# Substitutions in an antibody Fv against a DUF3127 protein

Our target is a bacterial DUF3127 domain-containing protein: MEINGKIVELLPVKSGQSANGEWRKQEYILETDGQYPKKICFMAWGDKIDQFNIKQGETVEVSVDLESREYNGRWYTDVKAWKVSRDGATSESSHSYDGQDYTDQQRPNIDSLDNDVIPF

We start from this Fv, with its heavy chain (HC) and light chain (LC) each numbered sequentially: VH: EVKLVESGGGLVKPGGSLKLSCAASGFTFSDNSMSWIRQTPEKRLEWVATILASGSIMYYPDSVKGRFTISKDNARNTLYLQMSSLRSGDTALYYCTRSPKVDGQIDVWGQGTTVTVSS VL: DVLMTQTPLSLPVSLGDQASISCRSSQSLLDDYGDNLLEWYLQKPGQSPKLLIYKASNRASGVPDRFSGSGSGTDFTLKISRVEAEDLGVYYCFQNLFIPRTFGSGTKLEIK

Here is the predicted structure of the unmutated complex.
């Protein structure tokens, strides 16, 4: 499933420790094209944060998996990115970080399973 | 007894370099995340760097990114902070700290080593 | 960066009084596992900081039960049921969810 639009906000990176090991996550706000734009919050886990290198203001196509979890009697749907594509020869695809992120010195850790729940 | 002992602090001029060390004992060093936290002359606490248990993943705030490098030597039970391009704002008491793999709270602090950056 | 606001900045008390210190974060500290990643530290005069409370309400090993933490999301409270002379110092809250990790500015507990 793909979503398309402009990245209007990068939310702060979260990290922590669990029984399954150390984890990190970043959320992004995408605004869709068209007459009635919608905002979609999606996330990247672990190394995907660095690999995708998403910058505010970019126009992207994001391939996502949907997964819901229950907490305190409510269901929350996670929009999990596994691929980011930037159109064409003109995108320049802002590969560098914008400097607010700590990821330029980060290495993959125990969450090396692609596109899946952090297994640790 | 869990123990963290910092060393390597001193007086340096702006633009200078300094390497801090932290000797750890009384726990399985390789199973623990470690951090440097500094206390400014104004008594504010600032997180400086974290290295995860494996030694392969490091986090920094923007204020030190590119200038400071945290590392750990699991064979020697020693944490390091390599500081370069030092500024007057880096003047602080630098604490070595431990976070256990589960829960992640900072449960042990050393006594600190003082870094003074002055002309 | 997540801003951590402590109130009051200075808290004079008499021995045996109850003390209450507030910490407010600019972002919810509730993680995906249902834990609030908020910690409290005490720095006694001339000493290093020491952990009192983690995950908002769990007392660290060796911390007396007169210390209790509460709160969720963005609002957190540390309470001391009966202040003793050894409780003097500066109390810091700390968020352990967001990068960069951030501390509150501190609350000085004074006996008077």
């Amino acid at each position: 499933m793909e979503i398309n639009g402009k990245i209007v906000e990068l939310l702060p990176v979260k990290s922590g420790q669990s029984a399954n090991g150390e984890w990190r996550k970043q959320e992004y706000i995408l605004e869709t094209d068209g007459q009635y734009p919608k905002k979609i919050c999606f996330m990247a886990w672990g190394d995907k944060i660095d690999q995708f290198n998403i910058k505010q203001g970019e126009t992207v196509e994001v391939s996502v998996d949907l997964e819901s979890r229950e907490y305190n009697g409510r269901w929350y749907t996670d929009v999990k990115a596994w691929k980011v594509s930037r159109d064409g020869a003109t995108s320049e695809s802002s590969h560098s970080y914008d400097g607010q992120d700590y990821t330029d010195q980060q290495r993959p850790n125990i969450d090396s399973l692609d596109n899946d729940v952090i297994p640790f | 007894e869990v123990k963290l002992v910092e060393s390597g602090g001193g007086l340096v001029k702006p633009g200078g370099s300094l390497k801090l060390s932290c000797a750890a004992s009384g726990f399985t060093f390789s199973d623990n995340s470690m951090s440097w936290i500094r206390q400014t002359p104004e008594k504010r606490l600032e997180w400086v760097a974290t290295i995860l248990a494996s030694g392969s993943i490091m986090y920094y705030p923007d204020s030190v990114k590119g200038r400071f490098t945290i590392s750990k030597d699991n064979a020697r039970n020693t944490l390091y902070l390599q500081m370069s391009s030092l500024r007057s704002g880096d003047t602080a008491l630098y604490y070595c700290t431990r976070s256990p793999k589960v829960d992640g709270q900072i449960d042990v602090w050393g006594q600190g080593t003082t870094v003074t950056v002055s002309s | 960066d997540v801003l951590m606001t402590q109130t009051p900045l200075s808290l004079p008390v008499s021995l045996g009084d109850q003390a209450s210190i507030s910490c407010r974060s600019s972002q919810s500290l509730l993680d995906d596992y249902g834990d609030n990643l908020l910690e409290w530290y005490l720095q006694k005069p001339g000493q290093s900081p020491k952990l009192l409370i983690y995950k908002a309400s769990n007392r660290a090993s060796g911390v007396p039960d007169r210390f209790s933490g509460s709160g969720s999301g963005t609002d957190f409270t540390l309470k001391i049921s009966r202040v003793e002379a050894e409780d003097l110092g500066v109390y810091y809250c700390f968020q352990n969810l967001f990068i960069p990790r951030t501390f509150g500015s501190g609350t000085k507990l004074e006996i008077k």

Every structure and outcome here is computed rather than measured, so treat each as plausible but unconfirmed.

Step 1. We begin with HC Ile57→Val in CDR-H2, where the isoleucine rests against target Arg107. Predicted affinity hardly moves, and the starting design remains the running best. The pose shifts, and the shorter valine finds no steady partner, which suggests that the Arg107 contact is worth little.

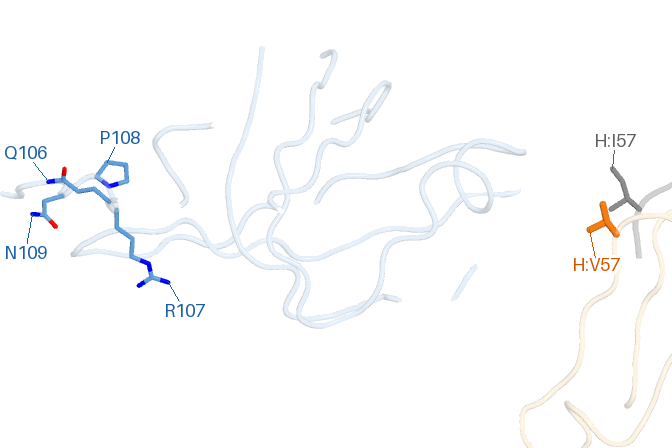
HC Ile57→Val, with the old side chain in gray, the new one in orange, and target Gln106, Arg107, Pro108 and Asn109 in blue. Dashes in these pictures mark polar contacts in a single prediction; the text counts only contacts that most of the models share.

Step 2. Next comes HC Pro100→Asp in CDR-H3, where the proline only grazes target Gln17. Computed binding goes up sharply, and this becomes the running best. The aspartate also just grazes Gln17, but the pose shifts: HC Ile57 now lies against target Arg24, while HC Tyr59 meets target Val13 and hydrogen-bonds to Arg24. Proline restricts the backbone, so removing it may let the loop, and with it the Fv, settle differently.

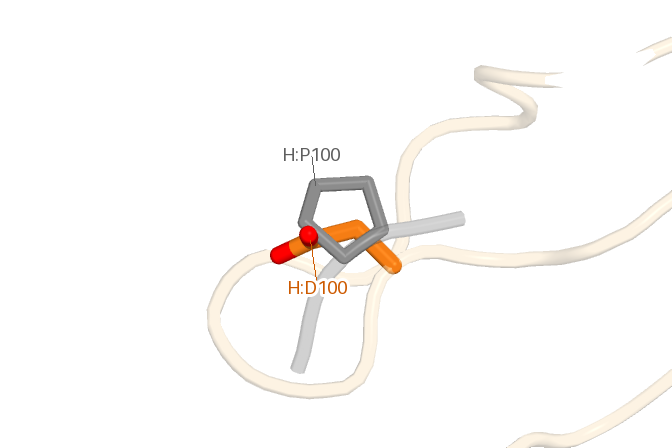
HC Pro100→Asp, with no target residue near enough to draw.

Step 3. In CDR-L3 we try LC Phe98→His, replacing a ring that leans on target Lys14. Predicted affinity decreases steeply, so we keep the phenylalanine. The variant cannot be placed reliably, leaving us no new contacts to read. Perhaps the smaller, more polar histidine is a poor partner for the hydrocarbon stretch of the lysine.

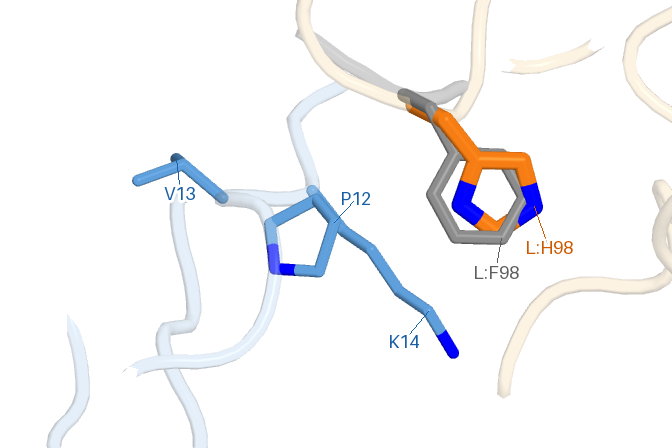
LC Phe98→His, with the variant laid onto the earlier design's pose, beside target Pro12, Val13 and Lys14.

Step 4. Back in CDR-H3, HC Asp103→Glu lengthens an acidic side chain that brushes target Gln17. Computed binding stays level, and the running best stands. The glutamate makes the same faint contact, so its extra reach apparently finds nothing useful.

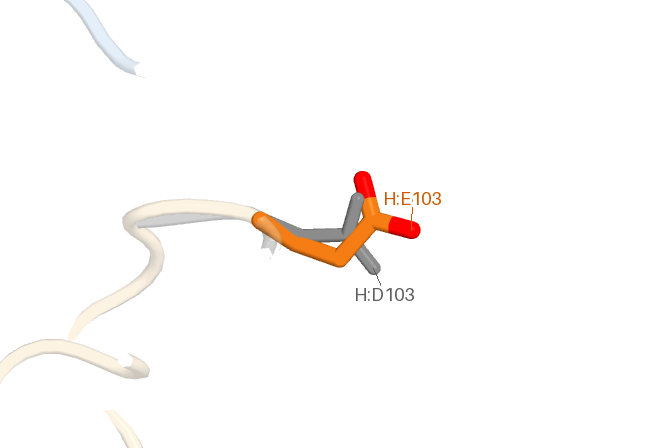
HC Asp103→Glu, with the old binder laid onto the new pose and no target residue close enough to show.

Step 5. Now consider HC Ala53→Ser in CDR-H2, where the backbone already hydrogen-bonds to target Glu22. Predicted affinity increases, and we carry the serine forward. The backbone bond survives, and the new hydroxyl adds its own hydrogen bond to Glu22. A small donor beside a carboxylate is the likely source of the gain.

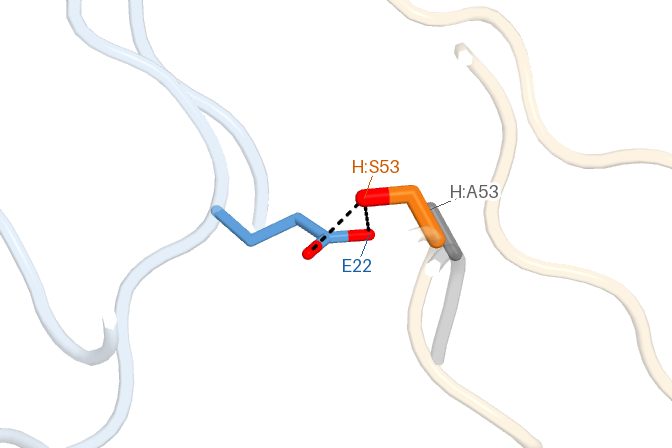
HC Ala53→Ser beside target Glu22.

Step 6. LC Asn96→Glu changes a CDR-L3 residue that has only glancing contact with target Ser15. Computed binding goes down a long way, and the asparagine stays. No dependable pose emerges, so the contacts do not explain the loss. A longer, charged side chain might disturb the loop, whose neighboring residues pair with the target's backbone.

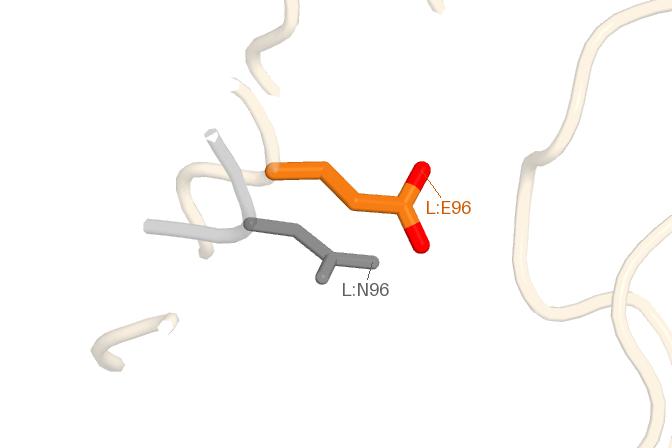
LC Asn96→Glu, with no target residue within drawing range.

Step 7. Here we make a pair of substitutions, HC Leu52→Phe/Val102→Thr. The leucine, in CDR-H2, sits against target Glu22, and the valine, in CDR-H3, skims target Gln17 and Ser18. Computed binding goes up, and both join the running best. The phenylalanine keeps the Glu22 contact and also reaches target Arg24, while the threonine skims the same residues as before. A broad ring against the arginine is a plausible reason, although this step alone cannot divide the credit.

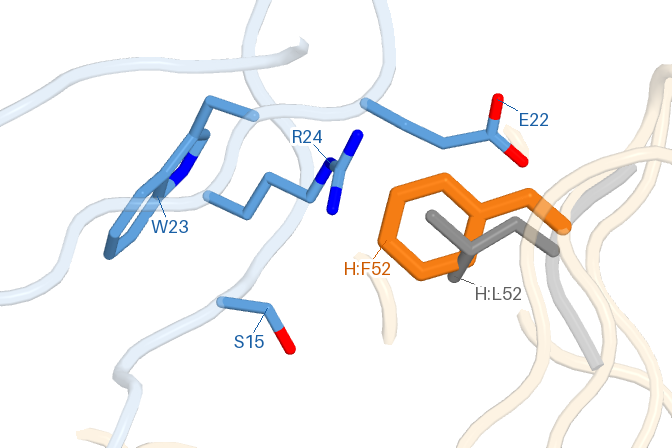
HC Leu52→Phe among target Ser15, Glu22, Trp23 and Arg24.

Step 8. We now change both chains with HC Asn32→Trp/LC Leu97→Glu. The asparagine, in CDR-H1, scarcely reaches target Glu22. The leucine, in CDR-L3, nestles against target Lys14 and Trp23, and its backbone hydrogen-bonds to that of target Ser15. The result is a large decrease in predicted affinity, and neither substitution is kept. There is no trustworthy pose to inspect. Putting a charge in place of the leucine's nonpolar surface could be costly, but so could the bulk of the tryptophan.

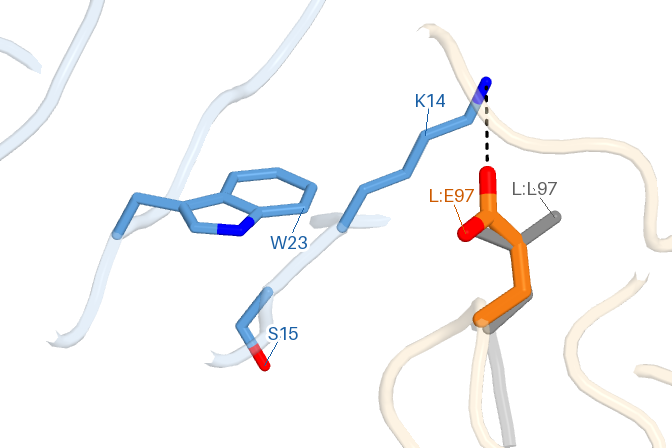
LC Leu97→Glu with target Lys14, Ser15 and Trp23.

Step 9. HC Ser33→Tyr, in CDR-H1, replaces a serine that hydrogen-bonds to target Glu22. Predicted affinity decreases greatly, so the serine remains. The tyrosine bonds to target Ser15 instead and lies against target Gln17 and Glu22. The pose shifts, however: HC Lys101 loses its backbone bond to Gln17, and LC Asp31 and Asp32 come away from target Trp23 and Trp45, respectively. The large ring seems to win its own contacts by displacing others.

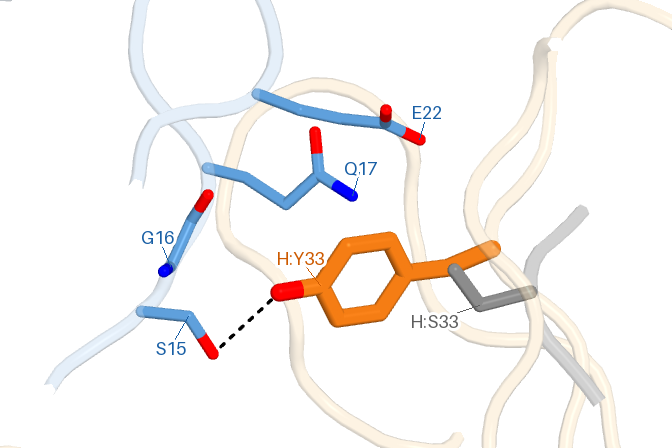
HC Ser33→Tyr with target Ser15, Gly16, Gln17 and Glu22.

Step 10. Turning to CDR-L1, we try LC Tyr33→Asp, where the ring touches target Ser18, Trp23 and Pro119. Computed binding is about the same, and the running best is unchanged. The aspartate has no lasting contact, the pose shifts, and LC Asp31 and Asp32 again lose their packing against the target's tryptophans. For all that it touches, this ring appears dispensable.

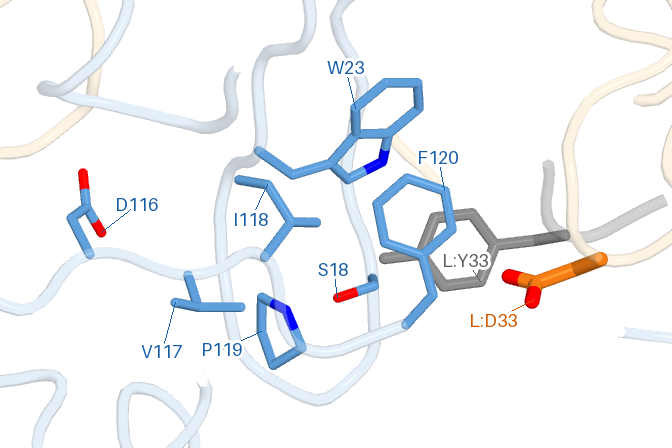
LC Tyr33→Asp with target Ser18, Trp23 and the stretch from Asp116 to Phe120.

Step 11. In the same loop, LC Leu37→Lys alters a residue that lightly brushes target Ser15. Predicted affinity holds steady, so we stay with leucine. The lysine grazes target Gly16, and HC Thr102 gains a backbone-to-backbone bond with target Ser18. Meanwhile, the bonds from HC Ser33 to target Glu22 and from HC Lys101 to target Gln17 disappear, as does LC Asp31's contact with target Trp23. The gains and losses may simply cancel.

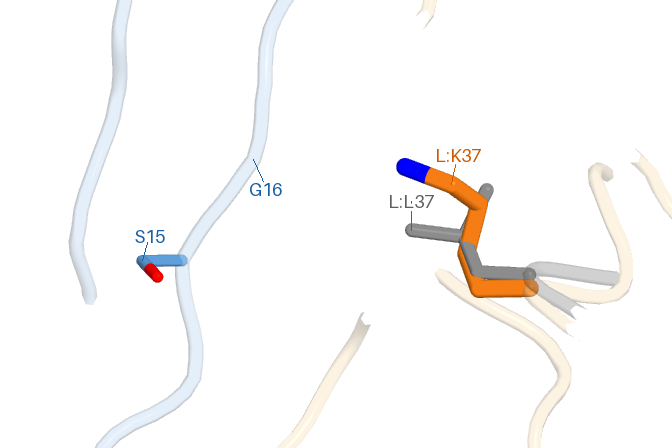
LC Leu37→Lys near target Ser15 and Gly16.

Step 12. LC Asp32→Ala, also in CDR-L1, trims a residue that forms a salt bridge with target Lys25, rests on target Trp45 and has a backbone hydrogen bond to target Arg69. Computed binding goes down, and we retain the aspartate. The alanine makes none of those contacts, merely skimming target Ile118 and Pro119, and LC Asp31 leaves target Trp23. Since the tryptophan contacts vanish without net cost in step 10, the lost polar interactions are the likelier cause.

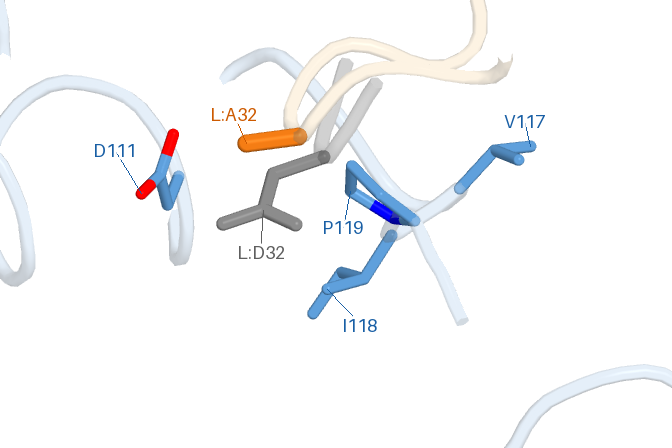
LC Asp32→Ala, with the old binder laid onto the new pose, near target Asp111, Val117, Ile118 and Pro119.

Step 13. HC Thr102→Val restores the original residue at a CDR-H3 position in faint contact with target Gln17 and Ser18. We see no real change in predicted affinity, and the running best keeps threonine. Valine touches the same pair just as lightly. This points to HC Phe52 as the source of the gain in step 7.

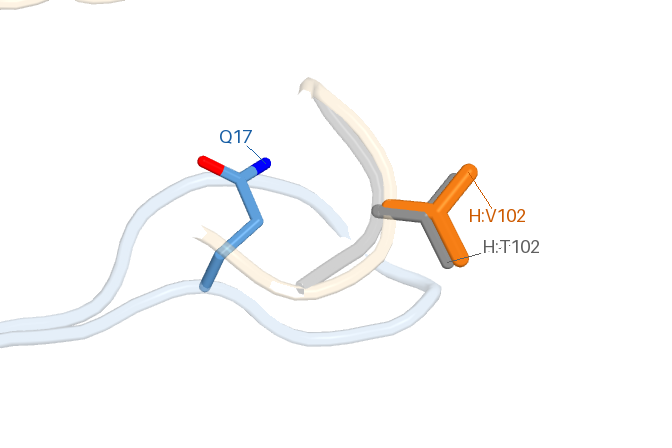
HC Thr102→Val beside target Gln17.

Step 14. With HC Asp100→Asn, we neutralize a CDR-H3 side chain that just reaches target Gln17. Computed binding is essentially unmoved, and the aspartate stays. Asparagine makes the same marginal contact. The gain in step 2 therefore seems not to need a negative charge, which fits the idea that losing the proline is what matters.

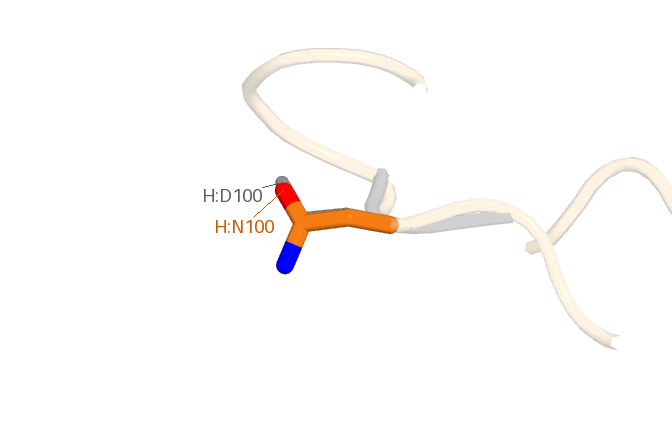
HC Asp100→Asn, with the old binder laid onto the new pose and no target residue near enough to draw.

Step 15. Now take HC Tyr59→Arg/LC Tyr33→Phe. The HC tyrosine, in CDR-H2, lies against target Val13 and Arg24 and hydrogen-bonds to the latter, while the LC tyrosine touches target Ser18, Trp23 and Pro119. Predicted affinity decreases sharply, and we keep neither substitution. In a shifted pose, the new arginine sits close to Arg24, the phenylalanine meets target Trp23, Ile118 and Phe120, and HC Lys101 loses its bond to target Gln17. The substitutions are not tested separately, but LC position 33 tolerates even aspartate, so suspicion falls on lost packing and charge repulsion at HC position 59.

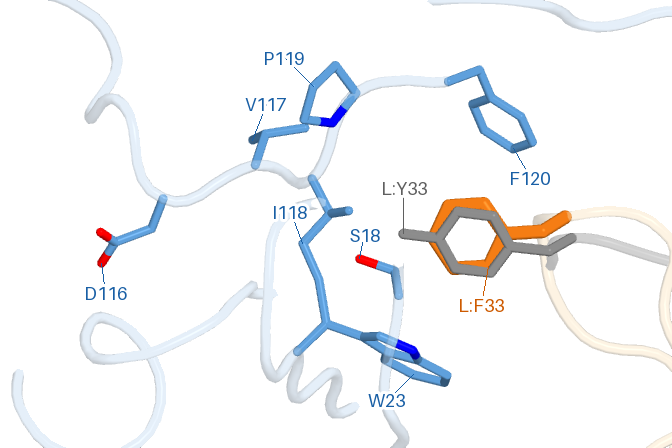
LC Tyr33→Phe with target Ser18, Trp23 and the stretch from Asp116 to Phe120.

The best design overall carries HC Leu52→Phe/Ala53→Ser/Pro100→Asp/Val102→Thr with an unchanged LC. Its interface is modelled with confidence, and its predicted affinity is far above that of the starting Fv.

Here is its sequence: VH: EVKLVESGGGLVKPGGSLKLSCAASGFTFSDNSMSWIRQTPEKRLEWVATIFSSGSIMYYPDSVKGRFTISKDNARNTLYLQMSSLRSGDTALYYCTRSDKTDGQIDVWGQGTTVTVSS VL: DVLMTQTPLSLPVSLGDQASISCRSSQSLLDDYGDNLLEWYLQKPGQSPKLLIYKASNRASGVPDRFSGSGSGTDFTLKISRVEAEDLGVYYCFQNLFIPRTFGSGTKLEIK

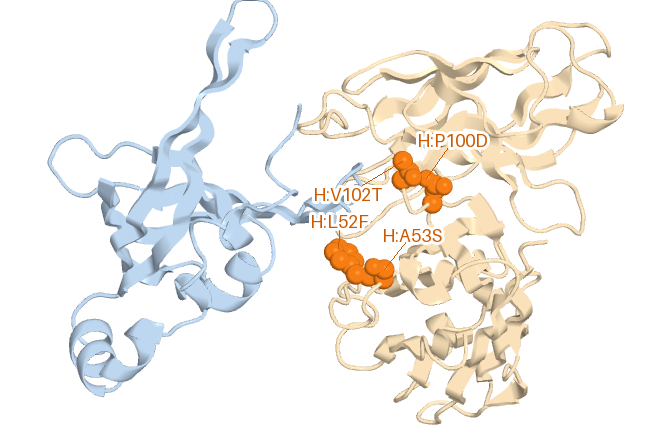
The whole final complex, with the target in pale blue, the binder in pale orange and the side chains that differ from the start as orange spheres.

So what does this target want? Around target Glu22 and Arg24, the predictions favor small hydrogen-bonding serines at HC positions 33 and 53 and aromatic rings at HC positions 52 and 59. At HC position 100, they prefer aspartate or asparagine to proline. In CDR-L3, they favor keeping LC Asn96 and the nonpolar run of Leu97, Phe98 and Ile99, which lies along target Pro12 to Ser15 and bonds to its backbone. They also favor an acidic residue at LC position 32, facing target Lys25.

The substitutions tried at HC positions 57, 102 and 103, and singly at LC positions 33 and 37, make little computed difference. The predictions argue against a bulky ring at HC position 33, glutamate at LC position 96 and histidine at LC position 98. With less certainty, because the evidence comes from paired substitutions, they also discourage tryptophan at HC position 32, an acid at LC position 97 and a positive charge beside target Arg24.